# Substitutions in a minibinder against the VWFA domain of mouse von Willebrand factor A domain-containing protein 2

The target is the VWFA domain of von Willebrand factor A domain-containing protein 2 from Mus musculus.

Target sequence: DVLFLLDSSAGTTLGGFRRAKAFVKRFVQAVLREDSRARVGIASYGRNLMVAVPVGEYQHVPDLIRSLDSIPFSGGPTLTGSALLQVAEHGFGSASRTGQDRPRRVVVLLTESRSQDEVSGPAAHARARELLLLGVGSEILQAELVKITGSPKHVMVHTDPQDLFSQIPELQRRL

Starting minibinder sequence: MLKENYKDLENYAKFFLKAYPNVSLKKFEKRMKWQIKLVRSADPGLTAKIAKEFLKGLKEVYREFKKAQ

In silico complex, binder last:
Amino acid sequence: DVLFLLDSSAGTTLGGFRRAKAFVKRFVQAVLREDSRARVGIASYGRNLMVAVPVGEYQHVPDLIRSLDSIPFSGGPTLTGSALLQVAEHGFGSASRTGQDRPRRVVVLLTESRSQDEVSGPAAHARARELLLLGVGSEILQAELVKITGSPKHVMVHTDPQDLFSQIPELQRRL
Amino acid sequence: MLKENYKDLENYAKFFLKAYPNVSLKKFEKRMKWQIKLVRSADPGLTAKIAKEFLKGLKEVYREFKKAQ
Repeated sequence: DVLFLLDSSAGTTLGGFRRAKAFVKRFVQAVLREDSRARVGIASYGRNLMVAVPVGEYQHVPDLIRSLDSIPFSGGPTLTGSALLQVAEHGFGSASRTGQDRPRRVVVLLTESRSQDEVSGPAAHARARELLLLGVGSEILQAELVKITGSPKHVMVHTDPQDLFSQIPELQRRL
Repeated sequence: MLKENYKDLENYAKFFLKAYPNVSLKKFEKRMKWQIKLVRSADPGLTAKIAKEFLKGLKEVYREFKKAQ
């Protein structure tokens, strides 16, 4: 189970949001062709978490892409901590199966802006709920993404916004 | 805060209708209720009573969308 969490705040800009959507589109096309059992969700956040595609809805790649393309840029404040709390409490919907074959729950955060709220507590709460947090963003955000994920090994940063897409193979390897 | 929450939910409803233009009112309402629950988790001032009023507004967005089709 993978939830892509896209920053749609004003701080990330429309261009950054479009690049994040393109990243997810390319990743979904690669992953779902290789692992038909993958369950993918897509959400955006700024002030509030807005779930475009809930995790556990079995959709064909064209349906996922159509939904992703339709997600509007919201602008507004960057409340990453609030988004992480909402994901921890409600982001994966109905309870997954428990036991030895339960799918690992992964949240991939794509953000280009610093959070305007505290992230350490909300992030720790999400990790205590057994969510694996992975962060993708600008190198300028590395310290914040390490606080969110809990480990520099779970952070993928880029120096040039146009180089975001070079991180798709690395993200795929980590999933 | 409540005004801003309704605006976010209104935009979400419009997104959902654009993505699924043939959705039934019943399925639309179910999705809106779920998204409202998410927003409520971050705002204790959004009581169940206010959430019902928000849902009424979102159902009007649905009706206006279907009328324009």

All structures and binding effects described here, however plausible, are computed predictions rather than measurements.

## 1. L38I

Carrying L38I, the binder is predicted to bind better than the starting design. In helix 2, L38 rests against target V51 and H90. Isoleucine keeps the H90 contact and a backbone hydrogen bond to target Q86, and exchanges V51 for packing against target L49 and Q86. Binder K37 also reaches target H90, and binder F15 reaches target S67. The β-branched side chain may fit this patch more closely. This variant becomes the parent, the best design so far, on which further substitutions are made.

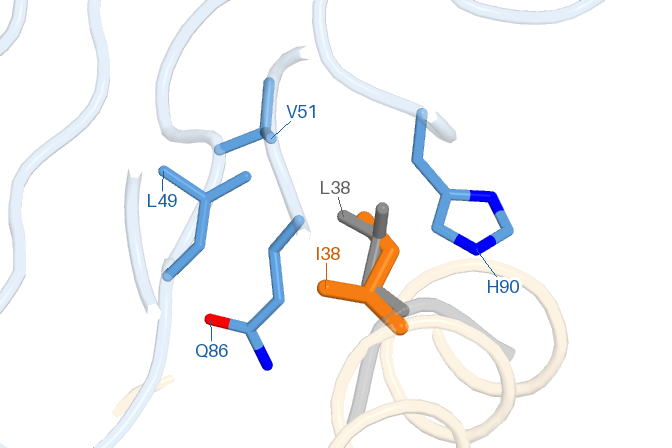
L38I, with the old side chain in gray, the new one in orange, and target L49, V51, Q86 and H90 in blue. Throughout, dashed lines are the polar contacts of just the one model drawn; the text goes by what most predictions agree on, which may be fewer bonds.

## 2. F15I and Q35M

Together, F15I and Q35M probably cause a large loss in affinity. In the parent, F15 in helix 1 lies against target A52, S67, S70, I71 and P72, while Q35 in helix 2 touches target M50 and hydrogen-bonds to the backbone of L49 and V51. The variant cannot be placed reliably on the target. Methionine lacks the amide that makes those bonds, a possible cause, but the two substitutions cannot be judged separately here. Neither is kept.

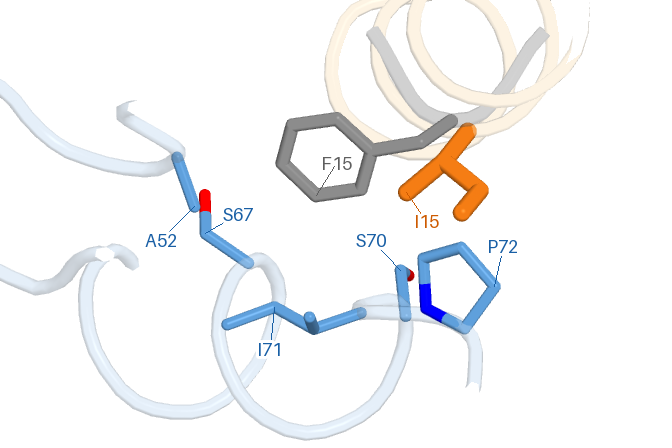
F15I, superimposed on the parent's pose, beside target A52, S67, S70, I71 and P72.

## 3. Y12V

The Y12V variant shows poorer predicted binding and is set aside. Y12, in helix 1, covers target M50 and V51 and hydrogen-bonds to the V51 backbone. Valine retains only the M50 contact, presumably because it is short and has no hydroxyl. Elsewhere, binder F15 loses touch with target S67 and I71, and binder R31 loses its salt bridge to target E57.

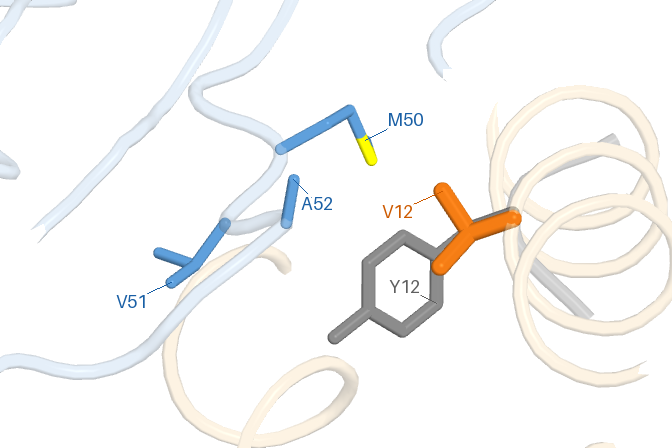
Y12V beside target M50, V51 and A52.

## 4. E4K and D8F

With E4K and D8F in place, predicted binding falls sharply. Both positions lie in helix 1, where E4 leans on target R47, and D8 hydrogen-bonds to target N48 and touches M50. No dependable bound arrangement emerges for the variant. Removing two acidic side chains near an arginine could be costly, as could the bulk of phenylalanine, but this pair does not show which substitution matters. The parent is retained.

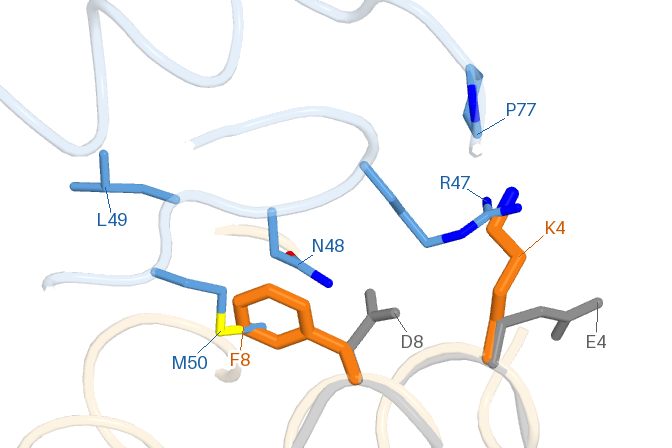
E4K and D8F, overlaid on the parent's pose, with target R47, N48, L49, M50 and P77.

## 5. A42Q

Relative to the parent, A42Q is likely neutral for binding the target. A42, in helix 2, only grazes target N48, S82 and Q86, whereas glutamine extends far enough to lie against target L85 and Q86. The position appears to have room for a longer side chain, but the added contact brings no clear advantage, and alanine stays.

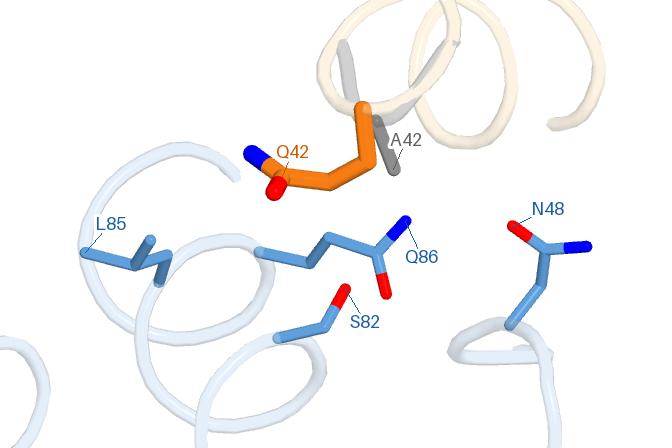
A42Q near target N48, S82, L85 and Q86.

## 6. Y12M

Carrying Y12M, the binder is expected to bind less well than the parent. Like valine, methionine touches target M50 but loses both the packing against V51 and the hydrogen bond to its backbone. A longer hydrophobic side chain is therefore not enough, which suggests that the ring, the hydroxyl or both are important. Y12 is retained.

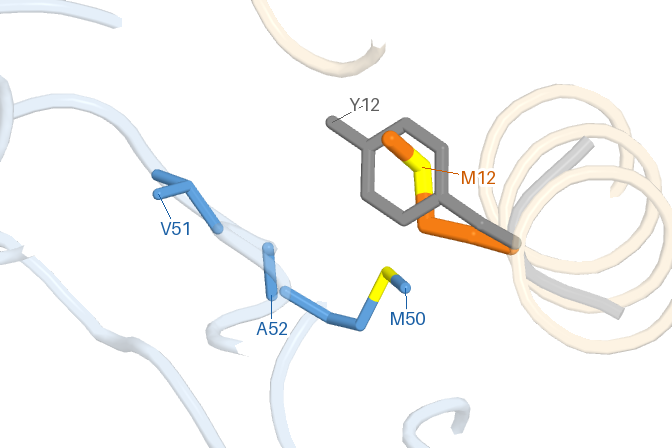
Y12M with target M50, V51 and A52.

## 7. R31K

The probable effect of R31K is a loss in affinity. R31, in helix 2, lies along target P54 and forms a salt bridge with target E57. Lysine preserves the salt bridge but gives up P54, and binder F15 loses its contact with target S67. Positive charge alone seems unable to replace arginine, which also supplies packing. The parent is unchanged.

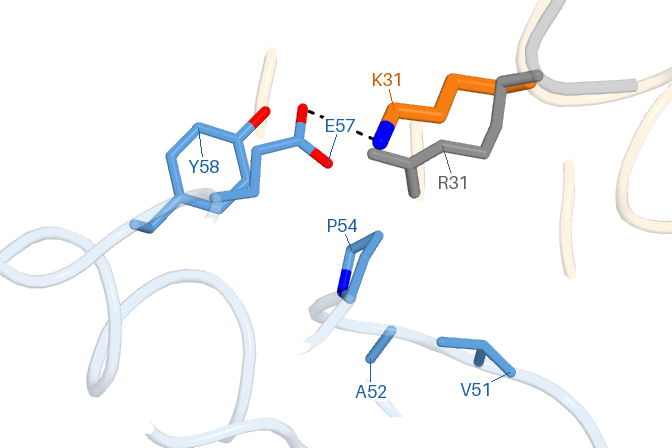
R31K near target V51, A52, P54, E57 and Y58.

## 8. Q35L

The Q35L variant shows much poorer computed binding and is not kept. The hydrogen bonds from Q35 to the backbone of target L49 and V51 disappear, and leucine only brushes target M50 and V51. Binder D8 also loses target M50, and binder F15 loses target S67. This single substitution points to a major role for the glutamine amide: a nonpolar replacement probably leaves polar groups of the target backbone without partners.

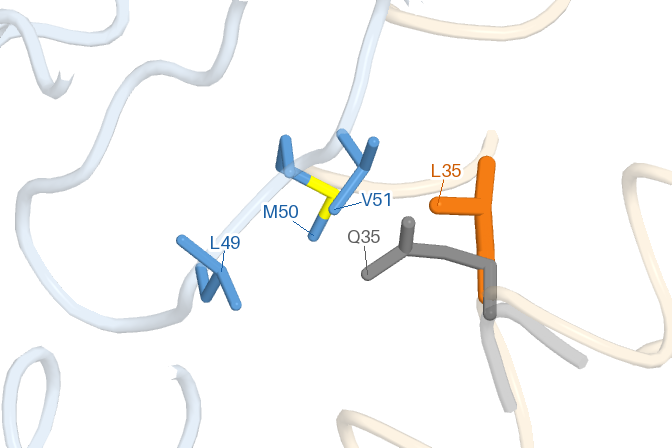
Q35L beside target L49, M50 and V51.

## 9. Q35S and A42R

With Q35S and A42R in place, modelled binding falls. S35 makes no stable contact with the target, and binder D8 again loses target M50. Although polar, serine is probably too short to reach the backbone that glutamine binds. R42 gains a hydrogen bond to target S82 and rests against L85 and Q86, but its own effect cannot be separated from that of Q35S. Neither is carried forward.

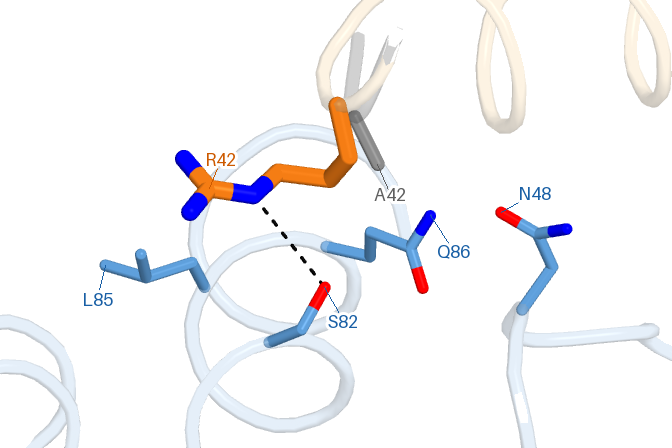
A42R with target N48, S82, L85 and Q86.

## 10. R31M

R31M is likely neutral for binding, compared with the parent. Methionine keeps the packing against target P54 but cannot form the salt bridge to E57, which binder K27 now supplies. Binder Y20 and W34 gain hydrogen bonds to the backbone of target A52 and H90, respectively, while binder E4 loses target R47 and binder D8 loses target N48 and M50. Set beside R31K, this suggests that charge at position 31 is dispensable when packing persists and other contacts compensate. R31 stays.

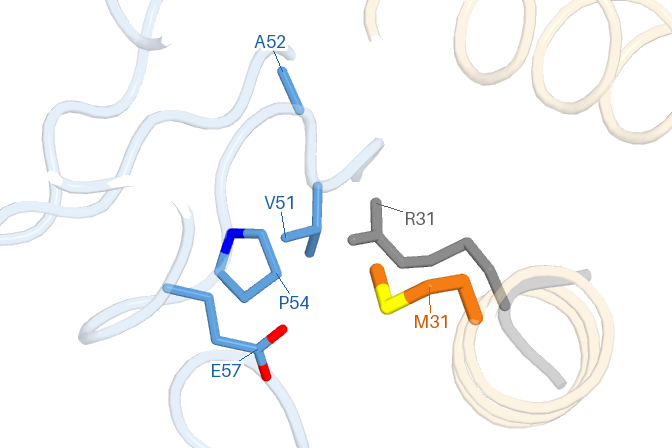
R31M beside target V51, A52, P54 and E57.

## 11. I38M

Carrying I38M, the binder is predicted to bind far more weakly than the parent. Methionine retains the contacts with target L49, Q86 and H90, including the backbone hydrogen bond, and adds V51. Only the contact between binder K37 and target H90 is lost, so the contacts do not explain a drop this large. The cost of ordering a flexible side chain may contribute. Isoleucine is kept.

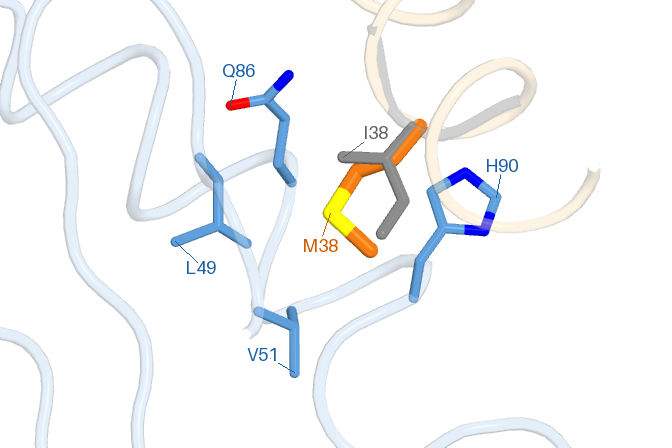
I38M among target L49, V51, Q86 and H90.

## 12. R31W

R31W probably lowers affinity and is not adopted. Tryptophan lies against target P54, E57 and Y58 but cannot form arginine's salt bridge. Binder K27 pairs with target E57 instead, and binder F15 loses target S67. Since R31M also has the P54 contact and the K27 salt bridge, these evidently do not guarantee a neutral result. A bulky, rigid ring may fit less well than a long, flexible chain.

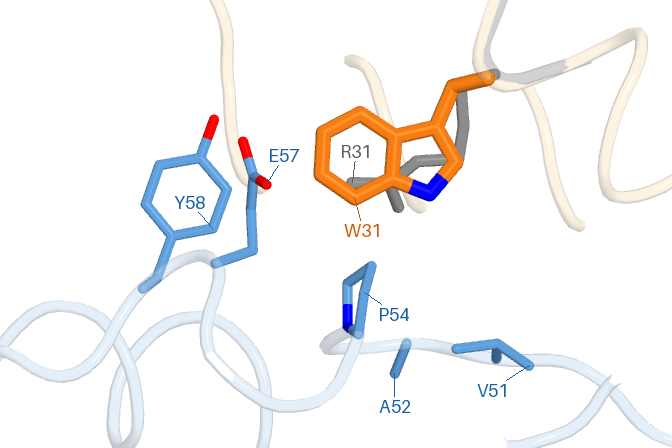
R31W with target V51, A52, P54, E57 and Y58.

## 13. D8L and I38W

The variant with D8L and I38W shows far poorer predicted binding. Its position on the target is uncertain, so no new contacts can be assigned. Leucine cannot reproduce the side-chain hydrogen bonding of D8, which pairs with target N48, and tryptophan may be too large for the space I38 fills among target L49, Q86 and H90. Either or both could be responsible, and the parent stands.

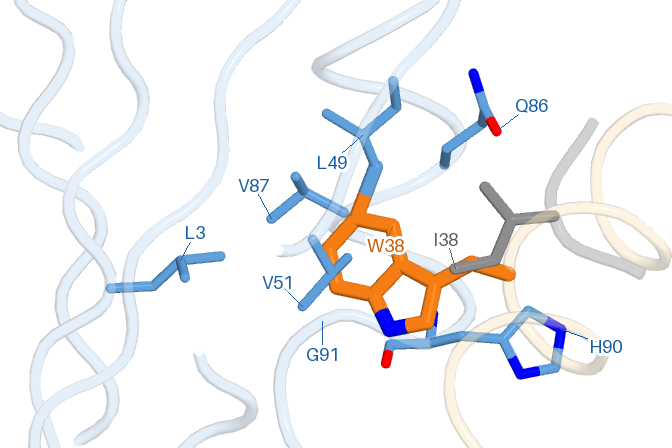
I38W with target L3, L49, V51, Q86, V87, H90 and G91.

## 14. W34Y

With W34Y in place, computed binding stays about level. W34, in helix 2, covers target V51 and P54. Tyrosine keeps V51, loses P54 and adds a hydrogen bond to the backbone of target H90. The new polar contact may offset the smaller ring, making either aromatic residue acceptable. The parent keeps W34.

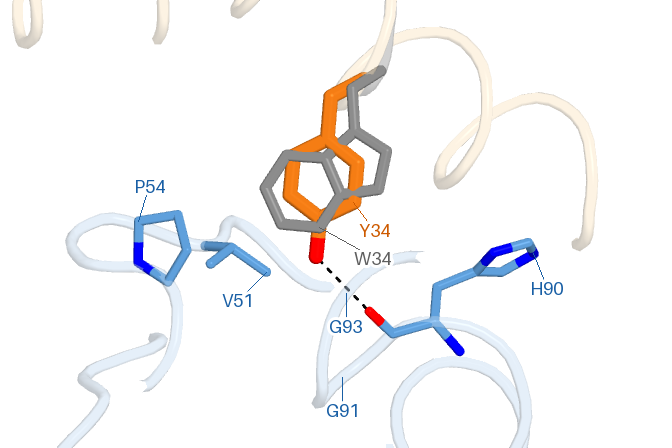
W34Y near target V51, P54, H90, G91 and G93.

## 15. F15G

Relative to the parent, F15G is likely beneficial for binding the target. Phenylalanine spreads across target A52, S67, S70, I71 and P72, whereas glycine scarcely reaches S70. Elsewhere on helix 1, N11 now meets target P72 and A19 meets target R66, although D8 loses its hydrogen bond to target N48. Glycine usually destabilizes a helix, but removing the ring may let this one settle closer to the target. A side chain with extensive contacts is thus not necessarily a favorable one. F15G joins L38I in the new parent.

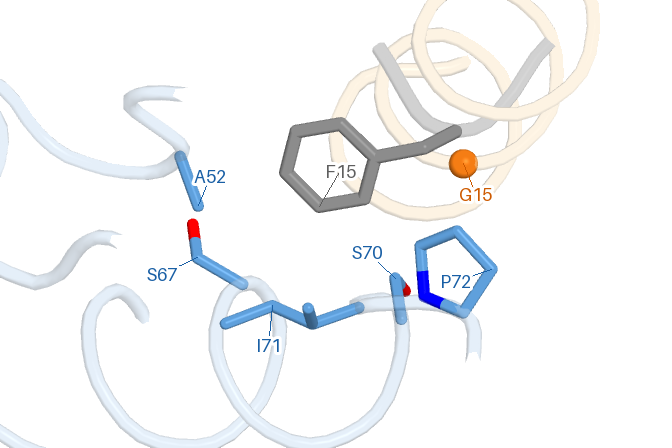
F15G beside target A52, S67, S70, I71 and P72.

## 16. A19L and R31E

The likely result of A19L with R31E is a large loss in affinity. In the parent, A19 sits against target R66 and forms a backbone hydrogen bond with it, while R31 engages target P54, E57 and the A52 backbone. The variant yields no trustworthy bound structure. Leucine may crowd target R66, and glutamate may repel target E57, but neither effect is isolated. Both substitutions are dropped.

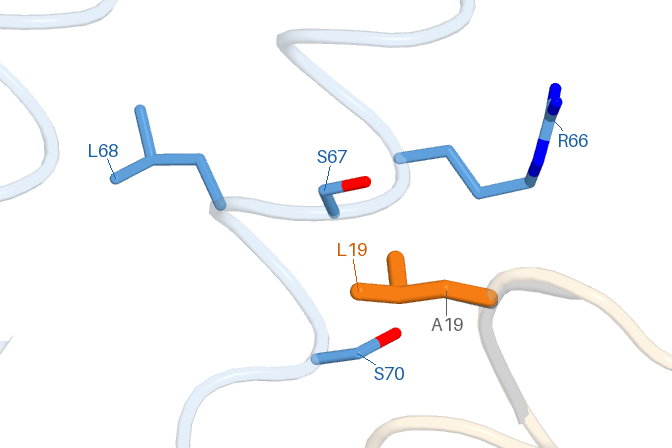
A19L, placed on the parent's pose, with target R66, S67, L68 and S70.

## 17. M1S and E4K

Carrying M1S and E4K, the binder is predicted to bind better than the parent, and both are kept. At the N-terminus, serine makes only glancing contact with target R47, as methionine does. K4 rests against R47 like E4, but brings a like charge close to it, which is normally unfavorable. The contacts do not explain the gain, and neither substitution can be credited alone. The tolerance of E4K here does cast suspicion on D8F in variant 4, although the parents differ.

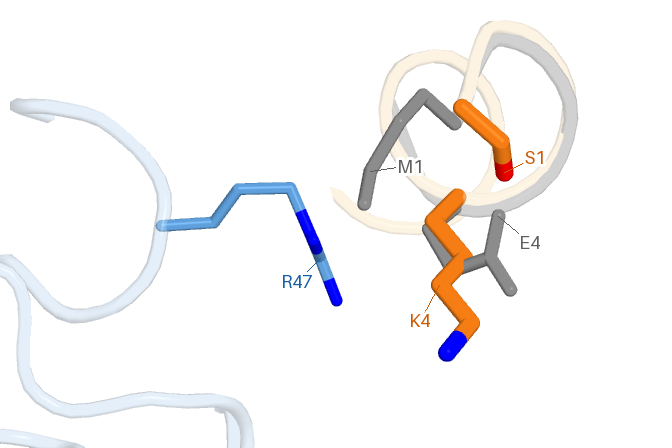
M1S and E4K beside target R47.

## Final design and target preferences

The best design in the series is variant 17, which carries M1S, E4K, F15G and L38I. It is predicted to bind far better than the starting design, and its interface is modelled with confidence.

Final sequence: SLKKNYKDLENYAKGFLKAYPNVSLKKFEKRMKWQIKIVRSADPGLTAKIAKEFLKGLKEVYREFKKAQ

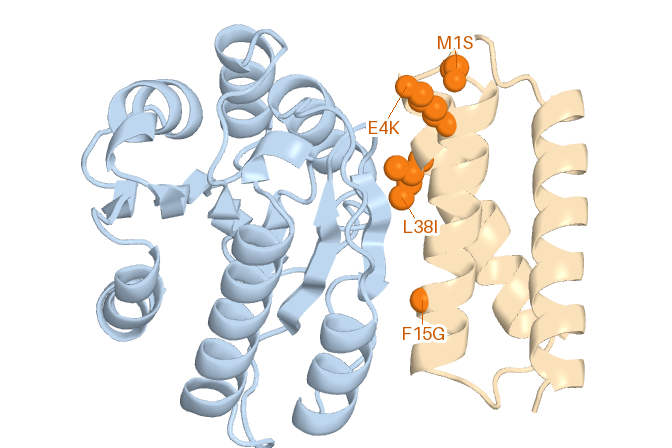
The whole final complex, with the target in pale blue, the binder in pale orange and the side chains that differ from the start as orange spheres.

The predictions favor a binder that both covers the target strand from L49 to A52 and hydrogen-bonds to its backbone. Binder Q35 and Y12 do this, and every variant replacing either with a shorter or nonpolar residue ranks lower. At binder position 38, facing target L49, Q86 and H90, isoleucine is preferred to leucine and strongly preferred to methionine. At position 31, arginine or methionine lying against target P54 is favored over lysine or tryptophan.

Elsewhere on the binder, the predictions favor glycine over phenylalanine at position 15, and accept tryptophan or tyrosine at 34 and alanine or glutamine at 42. S1 and K4 are supported only as a pair. Hydrophobic replacements for D8, leucine at 19 and glutamate at 31 occur only in double substitutions with much weaker predicted binding, so they are best avoided, although their individual effects remain unresolved.